Side-chain edits in a minibinder for ubiquitin conjugating enzyme E2 A

The target was ubiquitin conjugating enzyme E2 A.

Target sequence: MLQLETVQPRTRVGIERTFKLTIEFTEEYPNKPPTVRFVSKMFHPNVYADGSICLDILQNRWSPTYDVSSILTSIQSLLDEPNPNSPANSQAAQLYQENKREYEKRVSAIVEQSWRDC

Starting binder sequence: MRKRVLTEEDLKMFLEMLKNPNPEEMLEVAREVLEKMGDSSYSFEIELVFTSKNGTVRFIIRTNGDRVVIVEIR

Predicted complex (target, then binder):
Amino acid sequence: MLQLETVQPRTRVGIERTFKLTIEFTEEYPNKPPTVRFVSKMFHPNVYADGSICLDILQNRWSPTYDVSSILTSIQSLLDEPNPNSPANSQAAQLYQENKREYEKRVSAIVEQSWRDC
Amino acid sequence: MRKRVLTEEDLKMFLEMLKNPNPEEMLEVAREVLEKMGDSSYSFEIELVFTSKNGTVRFIIRTNGDRVVIVEIR
Repeated sequence: MLQLETVQPRTRVGIERTFKLTIEFTEEYPNKPPTVRFVSKMFHPNVYADGSICLDILQNRWSPTYDVSSILTSIQSLLDEPNPNSPANSQAAQLYQENKREYEKRVSAIVEQSWRDC
Repeated sequence: MRKRVLTEEDLKMFLEMLKNPNPEEMLEVAREVLEKMGDSSYSFEIELVFTSKNGTVRFIIRTNGDRVVIVEIR
């Protein structure tokens, strides 16, 4: 039996960045990619308004040899370093390039708002 | 909605109840997600949805909160 216990991060920053995702698998997996969508509201250059993600390994560059850890690693990398060549949210993409401080402010506001939607 | 502690044995049981044609692959996916949880620099709440001819099973796993399971059996 694998039992996991929640441990609060002991960071000096009181803001938690929790991203809510849905990963849907059908009987066609792994021949076709799973469907990955952010459930929480996002403000990110590569995330569409409906939560879907502009990420090549979920689309044209999917390979049946990729696994969920590859997907999660790619998403984490995308959150850290937005891809300017795959803009799904032009406002977020523009702010990321032109005003990083305002971009981060908008992201933080969205994160705080998502905490209230629970 | 009912919340339960998710274990590998619980996940296997649910997948077998659904008569998933690839239960071993689905168990491996869930195992990889659980293993990835402790190494993420971000907190994720991940809902795994397994859809087959026999129904849909949903599991919720949190990287910083690993005791939340939501099961829907169809």

All structures and binding effects described here were predicted by computation and are not experimental findings.

(1) The starting binder served as the parent, meaning the best design so far. The edit p.Phe50Glu replaced a ring in its first strand that lay against target Phe25. Predicted binding after the edit was reduced. Glu50 scarcely reached Phe25, and the binder shifted. A carboxylate was probably a poor substitute for a nonpolar ring beside an aromatic partner.

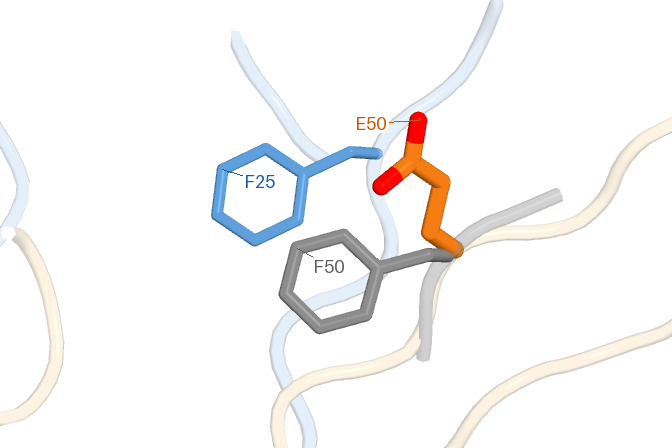
The edit p.Phe50Glu beside target Phe25, with the old side chain gray, the new one orange and target residues blue. Only one of the repeated predictions is pictured each time, with dashes for its possible hydrogen bonds; a bond that most other predictions lack is treated as absent in the text.

(2) This candidate combined p.Glu45Asp + p.Lys53Ile + p.Gly65Pro. Strand residue Glu45 had paired its backbone with target Phe19 and Leu21 and touched Lys20, loop residue Lys53 had a backbone hydrogen bond to target Glu27, and third-strand Gly65 had no steady contact. The variant was predicted to perform worse than the parent. Asp45 kept its contacts, Ile53 lost the bond, and Pro65 met target Ile15 in a shifted pose. The lost bond or a proline-strained strand could have been responsible.

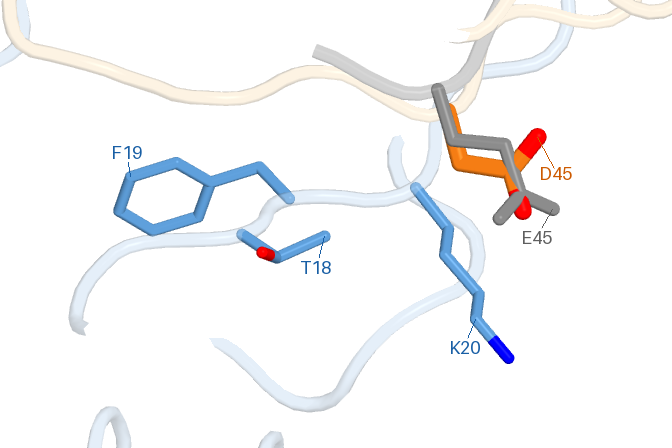
The edit p.Glu45Asp with target Thr18, Phe19 and Lys20.

(3) The edit p.Phe44Trp enlarged a first-strand residue that rested on target Phe19, Leu21, Gln76 and Leu79. The mutant was classed as affinity-enhancing in the prediction and became the parent. Trp44 lay against Phe19 and Leu79. Its shorter roster of partners did not explain the gain, although the broader indole may have filled this largely hydrophobic site between strand and helix more fully.

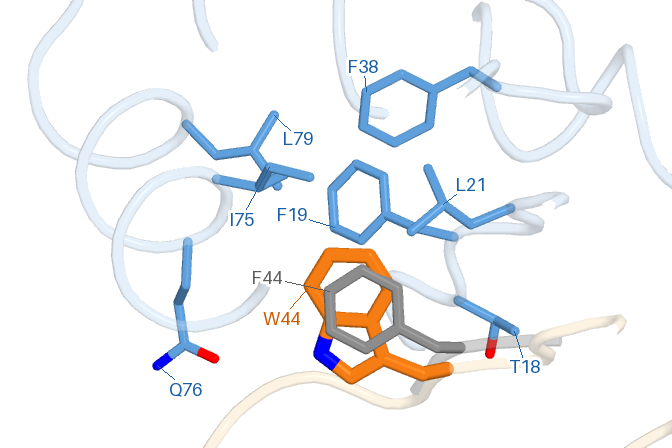
The edit p.Phe44Trp among target Thr18, Phe19, Leu21, Phe38, Ile75, Gln76 and Leu79.

(4) Next came p.Glu32Gln + p.Ser52Gly + p.Arg74Asn. Glu32, in the second helix, had hydrogen-bonded to the backbone of target Val68 while sitting near the like charge of Asp67. Ser52 had touched target Glu27, and terminal Arg74 had no steady partner. Were the binder to take on these edits, the expected result would be improved binding, so all were carried forward. Gln32 hydrogen-bonded to Asp67 and the backbones of Val68 and Ser69, while Gly52 largely left Glu27 and Asn74 stayed free. Relief of charge repulsion was a plausible cause, though not an isolated one.

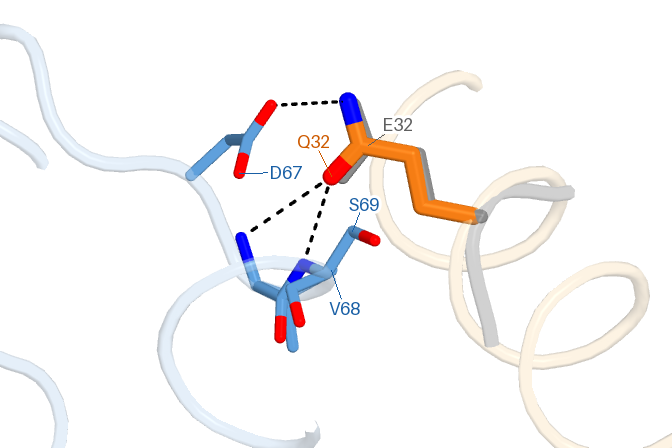
The edit p.Glu32Gln beside target Asp67, Val68 and Ser69.

(5) The edit p.Ser41Pro altered a loop residue that only grazed target Gln76. The computed verdict was an equivalent binder, and the parent stood. Pro41 settled against Gln76, but binder Tyr42 lost contact with target Leu79, so the changes may have cancelled.

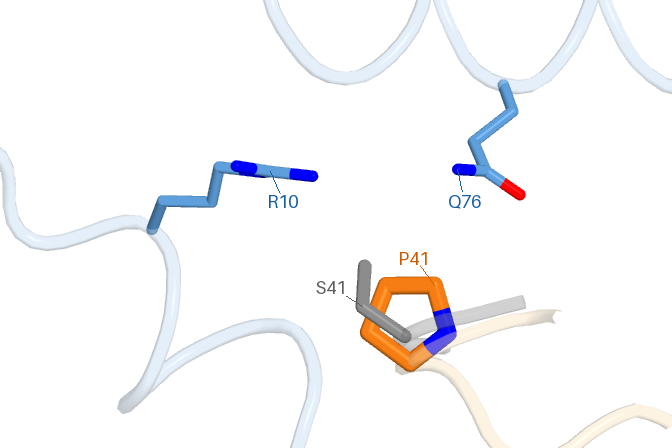
The edit p.Ser41Pro with target Arg10 and Gln76.

(6) In p.Lys3Val + p.Thr7His + p.Leu48Val, the first two positions were loop residues without steady contacts, whereas Leu48 lay on target Ile23 from the first strand. The likely effect, as modelled, was weaker binding. Val48 touched target Phe25 instead, binder Glu25 left target Pro30, and binder Met26 left target Phe25 and Tyr29. The shorter side chain may have disturbed packing between the binder's strand and helix, although the loop edits could not be excluded.

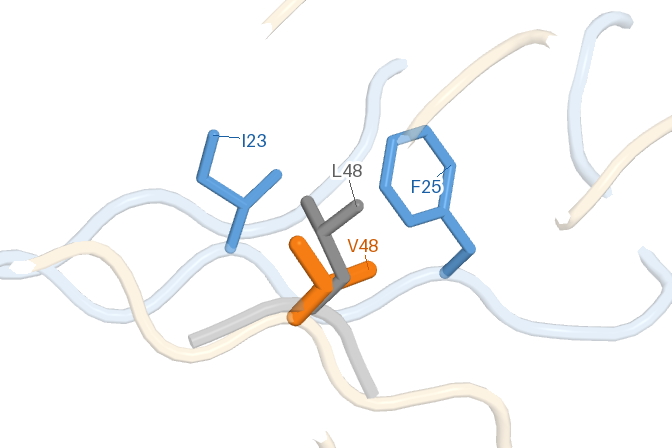
The edit p.Leu48Val with target Ile23 and Phe25.

(7) The candidate p.Phe50His + p.Lys53Asn + p.Arg67Phe changed the ring on target Phe25, the residue bonded to target Glu27, and a third-strand residue that brushed target Leu4 and Thr6. Predicted binding afterwards was greatly reduced. His50 still met Phe25, but Asn53 lost the bond, Phe67 made only glancing contact, and the shifted binder gave up contacts with target Tyr29 and Pro30. As with Glu50, greater polarity at this position may have contributed.

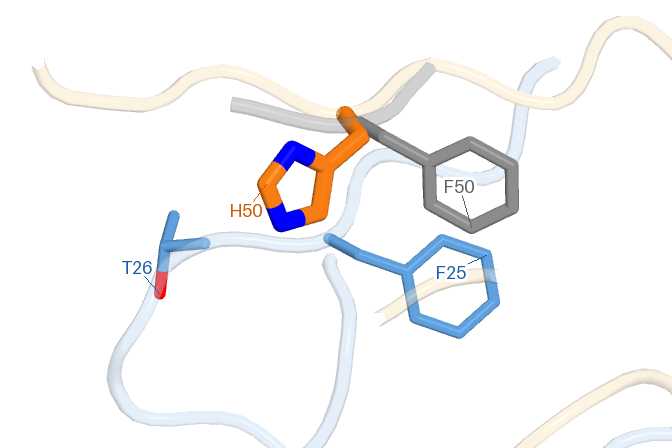
The edit p.Phe50His near target Phe25 and Thr26.

(8) The edits p.Pro21Arg + p.Glu25Trp + p.Val29Leu lay in and just before the second helix. Pro21 had touched target Glu27, Glu25 target Tyr29 and Pro30, and Val29 target Phe25, Tyr29 and Val68. The variant was expected to perform worse than the parent. Leu29 kept its partners, but Arg21 found none and Trp25 only skimmed target Phe25. Binder Met26 also lost its contacts, suggesting that the added bulk displaced the helix.

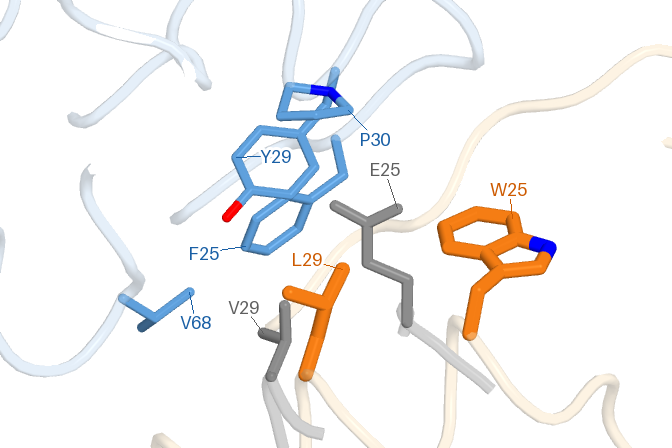
The edits p.Val29Leu + p.Glu25Trp with target Phe25, Tyr29, Pro30 and Val68.

(9) This candidate carried p.Ser41Pro + p.Ser43Leu + p.Thr51Lys. Ser41 had grazed target Gln76. At opposite ends of the first strand, Ser43 had hydrogen-bonded to target Thr18 and the backbone of Phe19, and Thr51 to the backbone of target Phe25. The prediction classed the mutant as affinity-enhancing, and it became the parent. Pro41 rested on Gln76, and Leu43 kept the backbone pairing while spreading over target Glu16, Arg17 and Thr18. Lys51 traded its backbone bond for a salt bridge with target Glu24. Since Pro41 alone had been neutral, the gain probably involved the wider leucine contact, the charge pair or both.

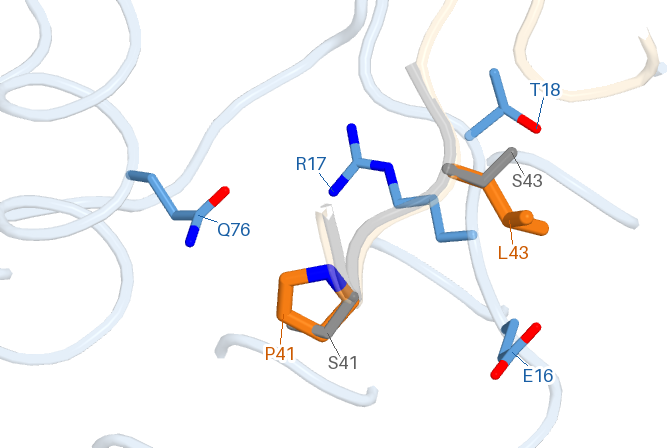
The edits p.Ser43Leu + p.Ser41Pro with target Glu16, Arg17, Thr18 and Gln76.

(10) The edit p.Val5Thr added a hydroxyl to an N-terminal loop residue with no steady target contact. Were the binder to adopt it, the predicted result would be a loss in binding strength, so it was set aside. Thr5 also made no contact, and the shifted pose even gained backbone bonds to target Phe25 and Glu27. The contacts did not explain the loss.

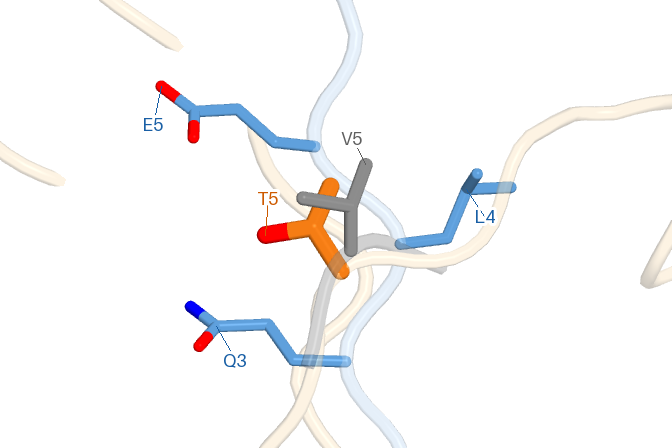
The edit p.Val5Thr near target Gln3, Leu4 and Glu5, with the old binder laid onto the new pose.

(11) In p.Val33Thr + p.Glu35Asp + p.Ile70Asp, only helical Val33 had touched the target, at Val68 and Leu72. Glu35 lay in the same helix and Ile70 in the third strand. The computed verdict was a severely impaired binder. The pose moved, Thr33 barely reached Val68, and neither aspartate engaged the target. Lost nonpolar contact was one possible cause. Another was damage to the binder's fold, since aspartate suits strands poorly and helices less well than glutamate.

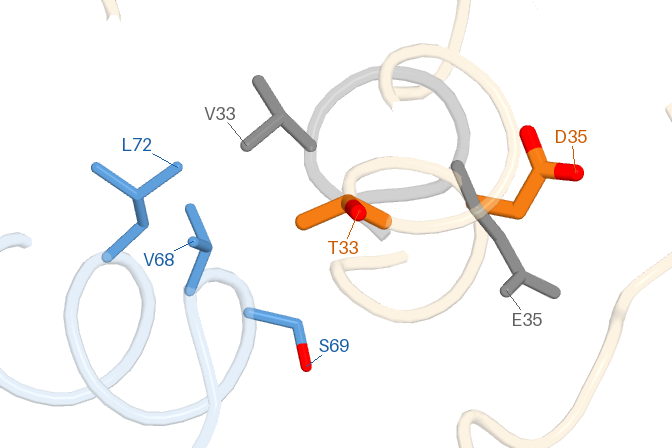
The edits p.Val33Thr + p.Glu35Asp with target Val68, Ser69 and Leu72.

(12) The next set was p.Met26Phe + p.Gln32Tyr + p.Glu47Gln. Helical Met26 had touched target Phe25 and Tyr29, Gln32 had lain against target Asp67 and Val68, and strand residue Glu47 had hydrogen-bonded to target Thr22. The likely effect was much weaker predicted binding. Phe26 kept only Phe25, Gln47 lost the Thr22 bond but retained its backbone pairing, and Tyr32 moved to target Ser69, Leu72 and Thr73. Binder Val33 and Lys36 both lost Leu72, suggesting that the new rings pushed the helix out of place.

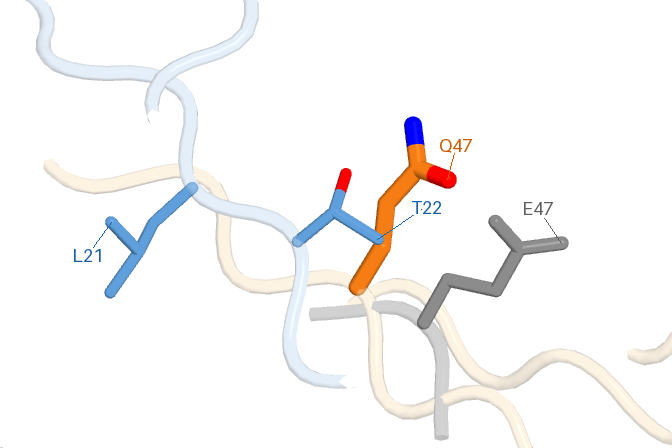
The edit p.Glu47Gln beside target Leu21 and Thr22.

(13) The candidate p.Val29Ala + p.Lys36Val + p.Gly65Leu shortened two helix residues and enlarged one with no steady contact. Val29 had met target Phe25, Tyr29 and Val68, while Lys36 had lain along target Leu72 and hydrogen-bonded to Thr73. Modelled binding afterwards was sharply reduced. Ala29 only brushed Val68, Val36 touched Ser69 and Leu72 without the bond, and Leu65 stayed free. Either shortening could have loosened the helix's hold.

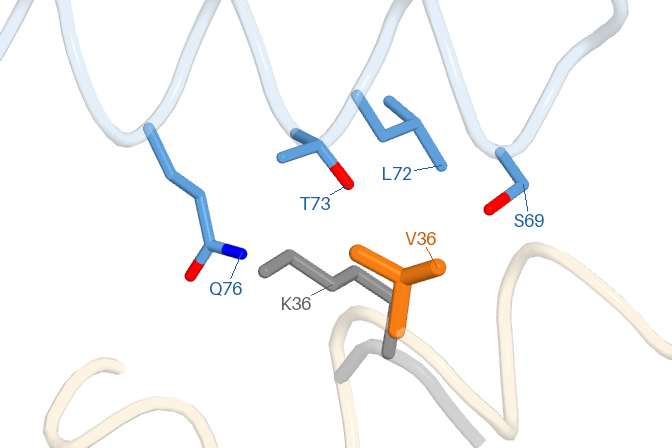
The edit p.Lys36Val with target Ser69, Leu72, Thr73 and Gln76, the old binder laid onto the new pose.

(14) The edits p.Glu25Asp + p.Gln32Lys + p.Tyr42Met replaced the partners of target Tyr29 and Pro30, of Asp67 and Val68, and of Phe19, Gln76, Leu79 and Asp80, respectively. Loop residue Tyr42 had also hydrogen-bonded to Asp80. The variant was predicted to perform far worse than the parent. Asp25 lost its contacts and Met42 kept only Phe19. Lys32 formed a salt bridge with Asp67, but this apparently could not offset the other changes, including removal of a tyrosine that supplied both ring and hydroxyl.

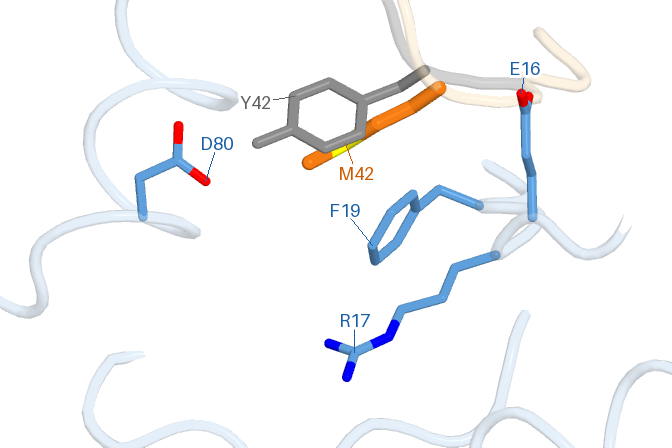
The edit p.Tyr42Met with target Glu16, Arg17, Phe19 and Asp80, the old binder laid onto the new pose.

(15) Here p.Lys36Val stood alone, replacing the helical lysine that contacted target Leu72 and Thr73. The mutant was classed as strongly affinity-reducing in the prediction. Val36 again touched Ser69 and Leu72 but not Thr73, and the pose shifted. This edit could thus have accounted for much of the loss in candidate 13. Lysine probably suited the site because its long chain covered the leucine while its amine reached the threonine.

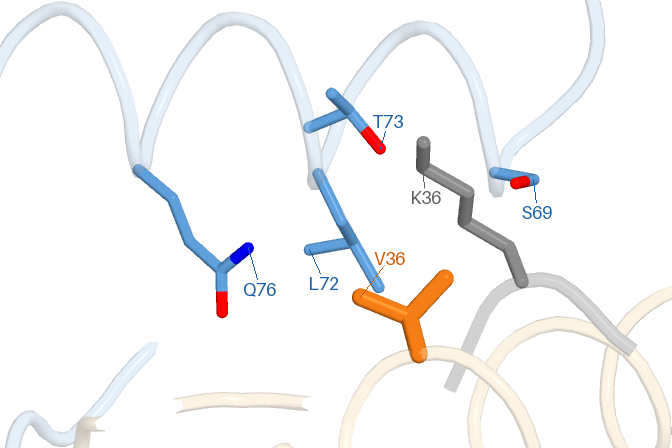
The edit p.Lys36Val with target Ser69, Leu72, Thr73 and Gln76.

(16) In p.Glu25Lys + p.Val49Ile + p.Gly65Ser, Glu25 had touched target Tyr29 and Pro30, strand residue Val49 had touched target Glu24 and paired with the backbones of Ile23 and Phe25, and Gly65 had been free. Were the binder to take on this set, weaker binding would be expected. Lys25 kept only Tyr29, and Ser65 stayed free. Ile49 added contact with target Thr22, whose hydrogen bond to binder Glu47 disappeared. Crowding there or the lost Pro30 contact may have mattered.

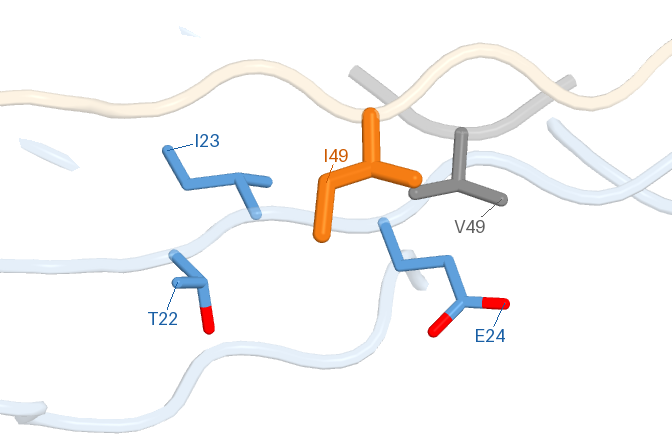
The edit p.Val49Ile with target Thr22, Ile23 and Glu24.

(17) The candidate p.Gln32Lys + p.Ile46Asn + p.Glu47Asp altered the partner of target Asp67 and two central strand residues. Ile46 had lain against target Ile23 and Leu72, and Glu47 had bonded to target Thr22 and the backbones of Leu21 and Ile23. The computed verdict was a greatly impaired binder. The complex could not be modelled reliably, leaving the new contacts unknown. Asparagine and aspartate are both poor strand formers, and Asn46 would have placed a polar group between hydrophobic partners.

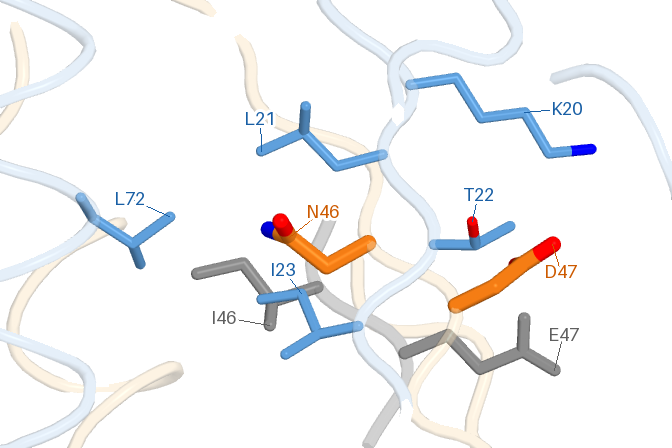
The edits p.Glu47Asp + p.Ile46Asn with target Lys20, Leu21, Thr22, Ile23 and Leu72.

(18) The edit p.Val33Thr, now alone, changed the helix residue touching target Val68 and Leu72. The likely effect was that predicted binding became neither stronger nor weaker, and the parent was retained. Thr33 kept Leu72 in a shifted pose, perhaps because threonine resembles valine in shape. The large loss in candidate 11 therefore probably required one or both aspartates.

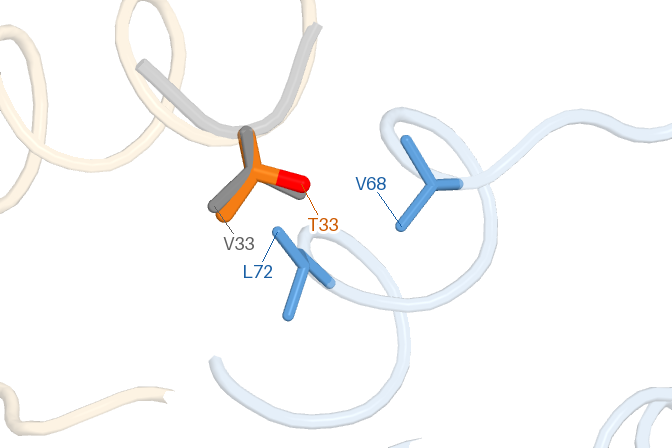
The edit p.Val33Thr beside target Val68 and Leu72.

(19) The edits p.Lys36Arg + p.Ser40Ile + p.Leu43Gln replaced the lysine on target Leu72 and Thr73, a loop serine hydrogen-bonded to target Gln76, and the leucine covering target Glu16, Arg17 and Thr18. Predicted binding afterwards was greatly reduced. In the shifted complex, Arg36 only skimmed target Thr65 and Asp67, Ile40 moved onto Leu72, and Gln43 kept just its backbone pairing. Losing these anchors together probably unseated the binder, despite the charge preserved at position 36.

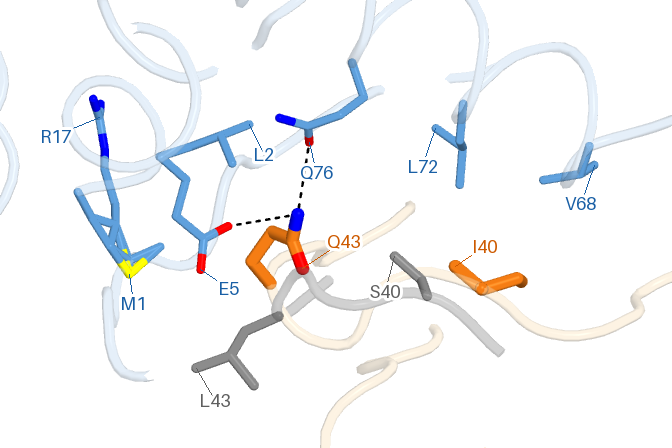
The edits p.Leu43Gln + p.Ser40Ile with target Met1, Leu2, Glu5, Arg17, Val68, Leu72 and Gln76.

The best design overall was candidate 9, carrying p.Glu32Gln + p.Ser41Pro + p.Ser43Leu + p.Phe44Trp + p.Thr51Lys + p.Ser52Gly + p.Arg74Asn. It was predicted to bind far better than the starting binder, and its interface was modelled with confidence.

Final binder sequence: MRKRVLTEEDLKMFLEMLKNPNPEEMLEVARQVLEKMGDSPYLWEIELVFKGKNGTVRFIIRTNGDRVVIVEIN

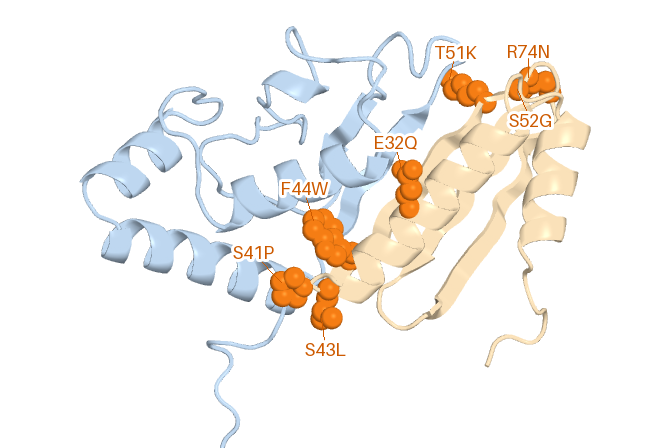
The final complex, with the target pale blue, the binder pale orange and side chains that differ from the start as orange spheres.

The predictions favored a binder strand paired with the target backbone from Phe19 to Phe25, with hydrophobic side chains along one face. These were tryptophan at binder position 44 against target Phe19, Leu21 and Leu79, Ile46 and Leu48 against target Ile23, and Phe50 against target Phe25. On the other face, the best design placed Leu43 over target Glu16 to Thr18, Glu47 at target Thr22 and Lys51 beside target Glu24, although none was tested alone.

In the binder's helix and following loop, the predictions favored Met26 and Val29 on target Phe25 and Tyr29, a neutral amide at 32 near target Asp67, and valine or threonine at 33 against target Leu72. They also favored Lys36 reaching target Thr73, with Ser40 and Tyr42 hydrogen-bonded to target Gln76 and Asp80. The clearest things to avoid were valine at 36, glutamate at 50 and, for unexplained reasons, threonine at 5. Combined edits further counseled against bulky residues on the helix's contact face and short polar residues in place of strand hydrophobes, even those that did not touch the target.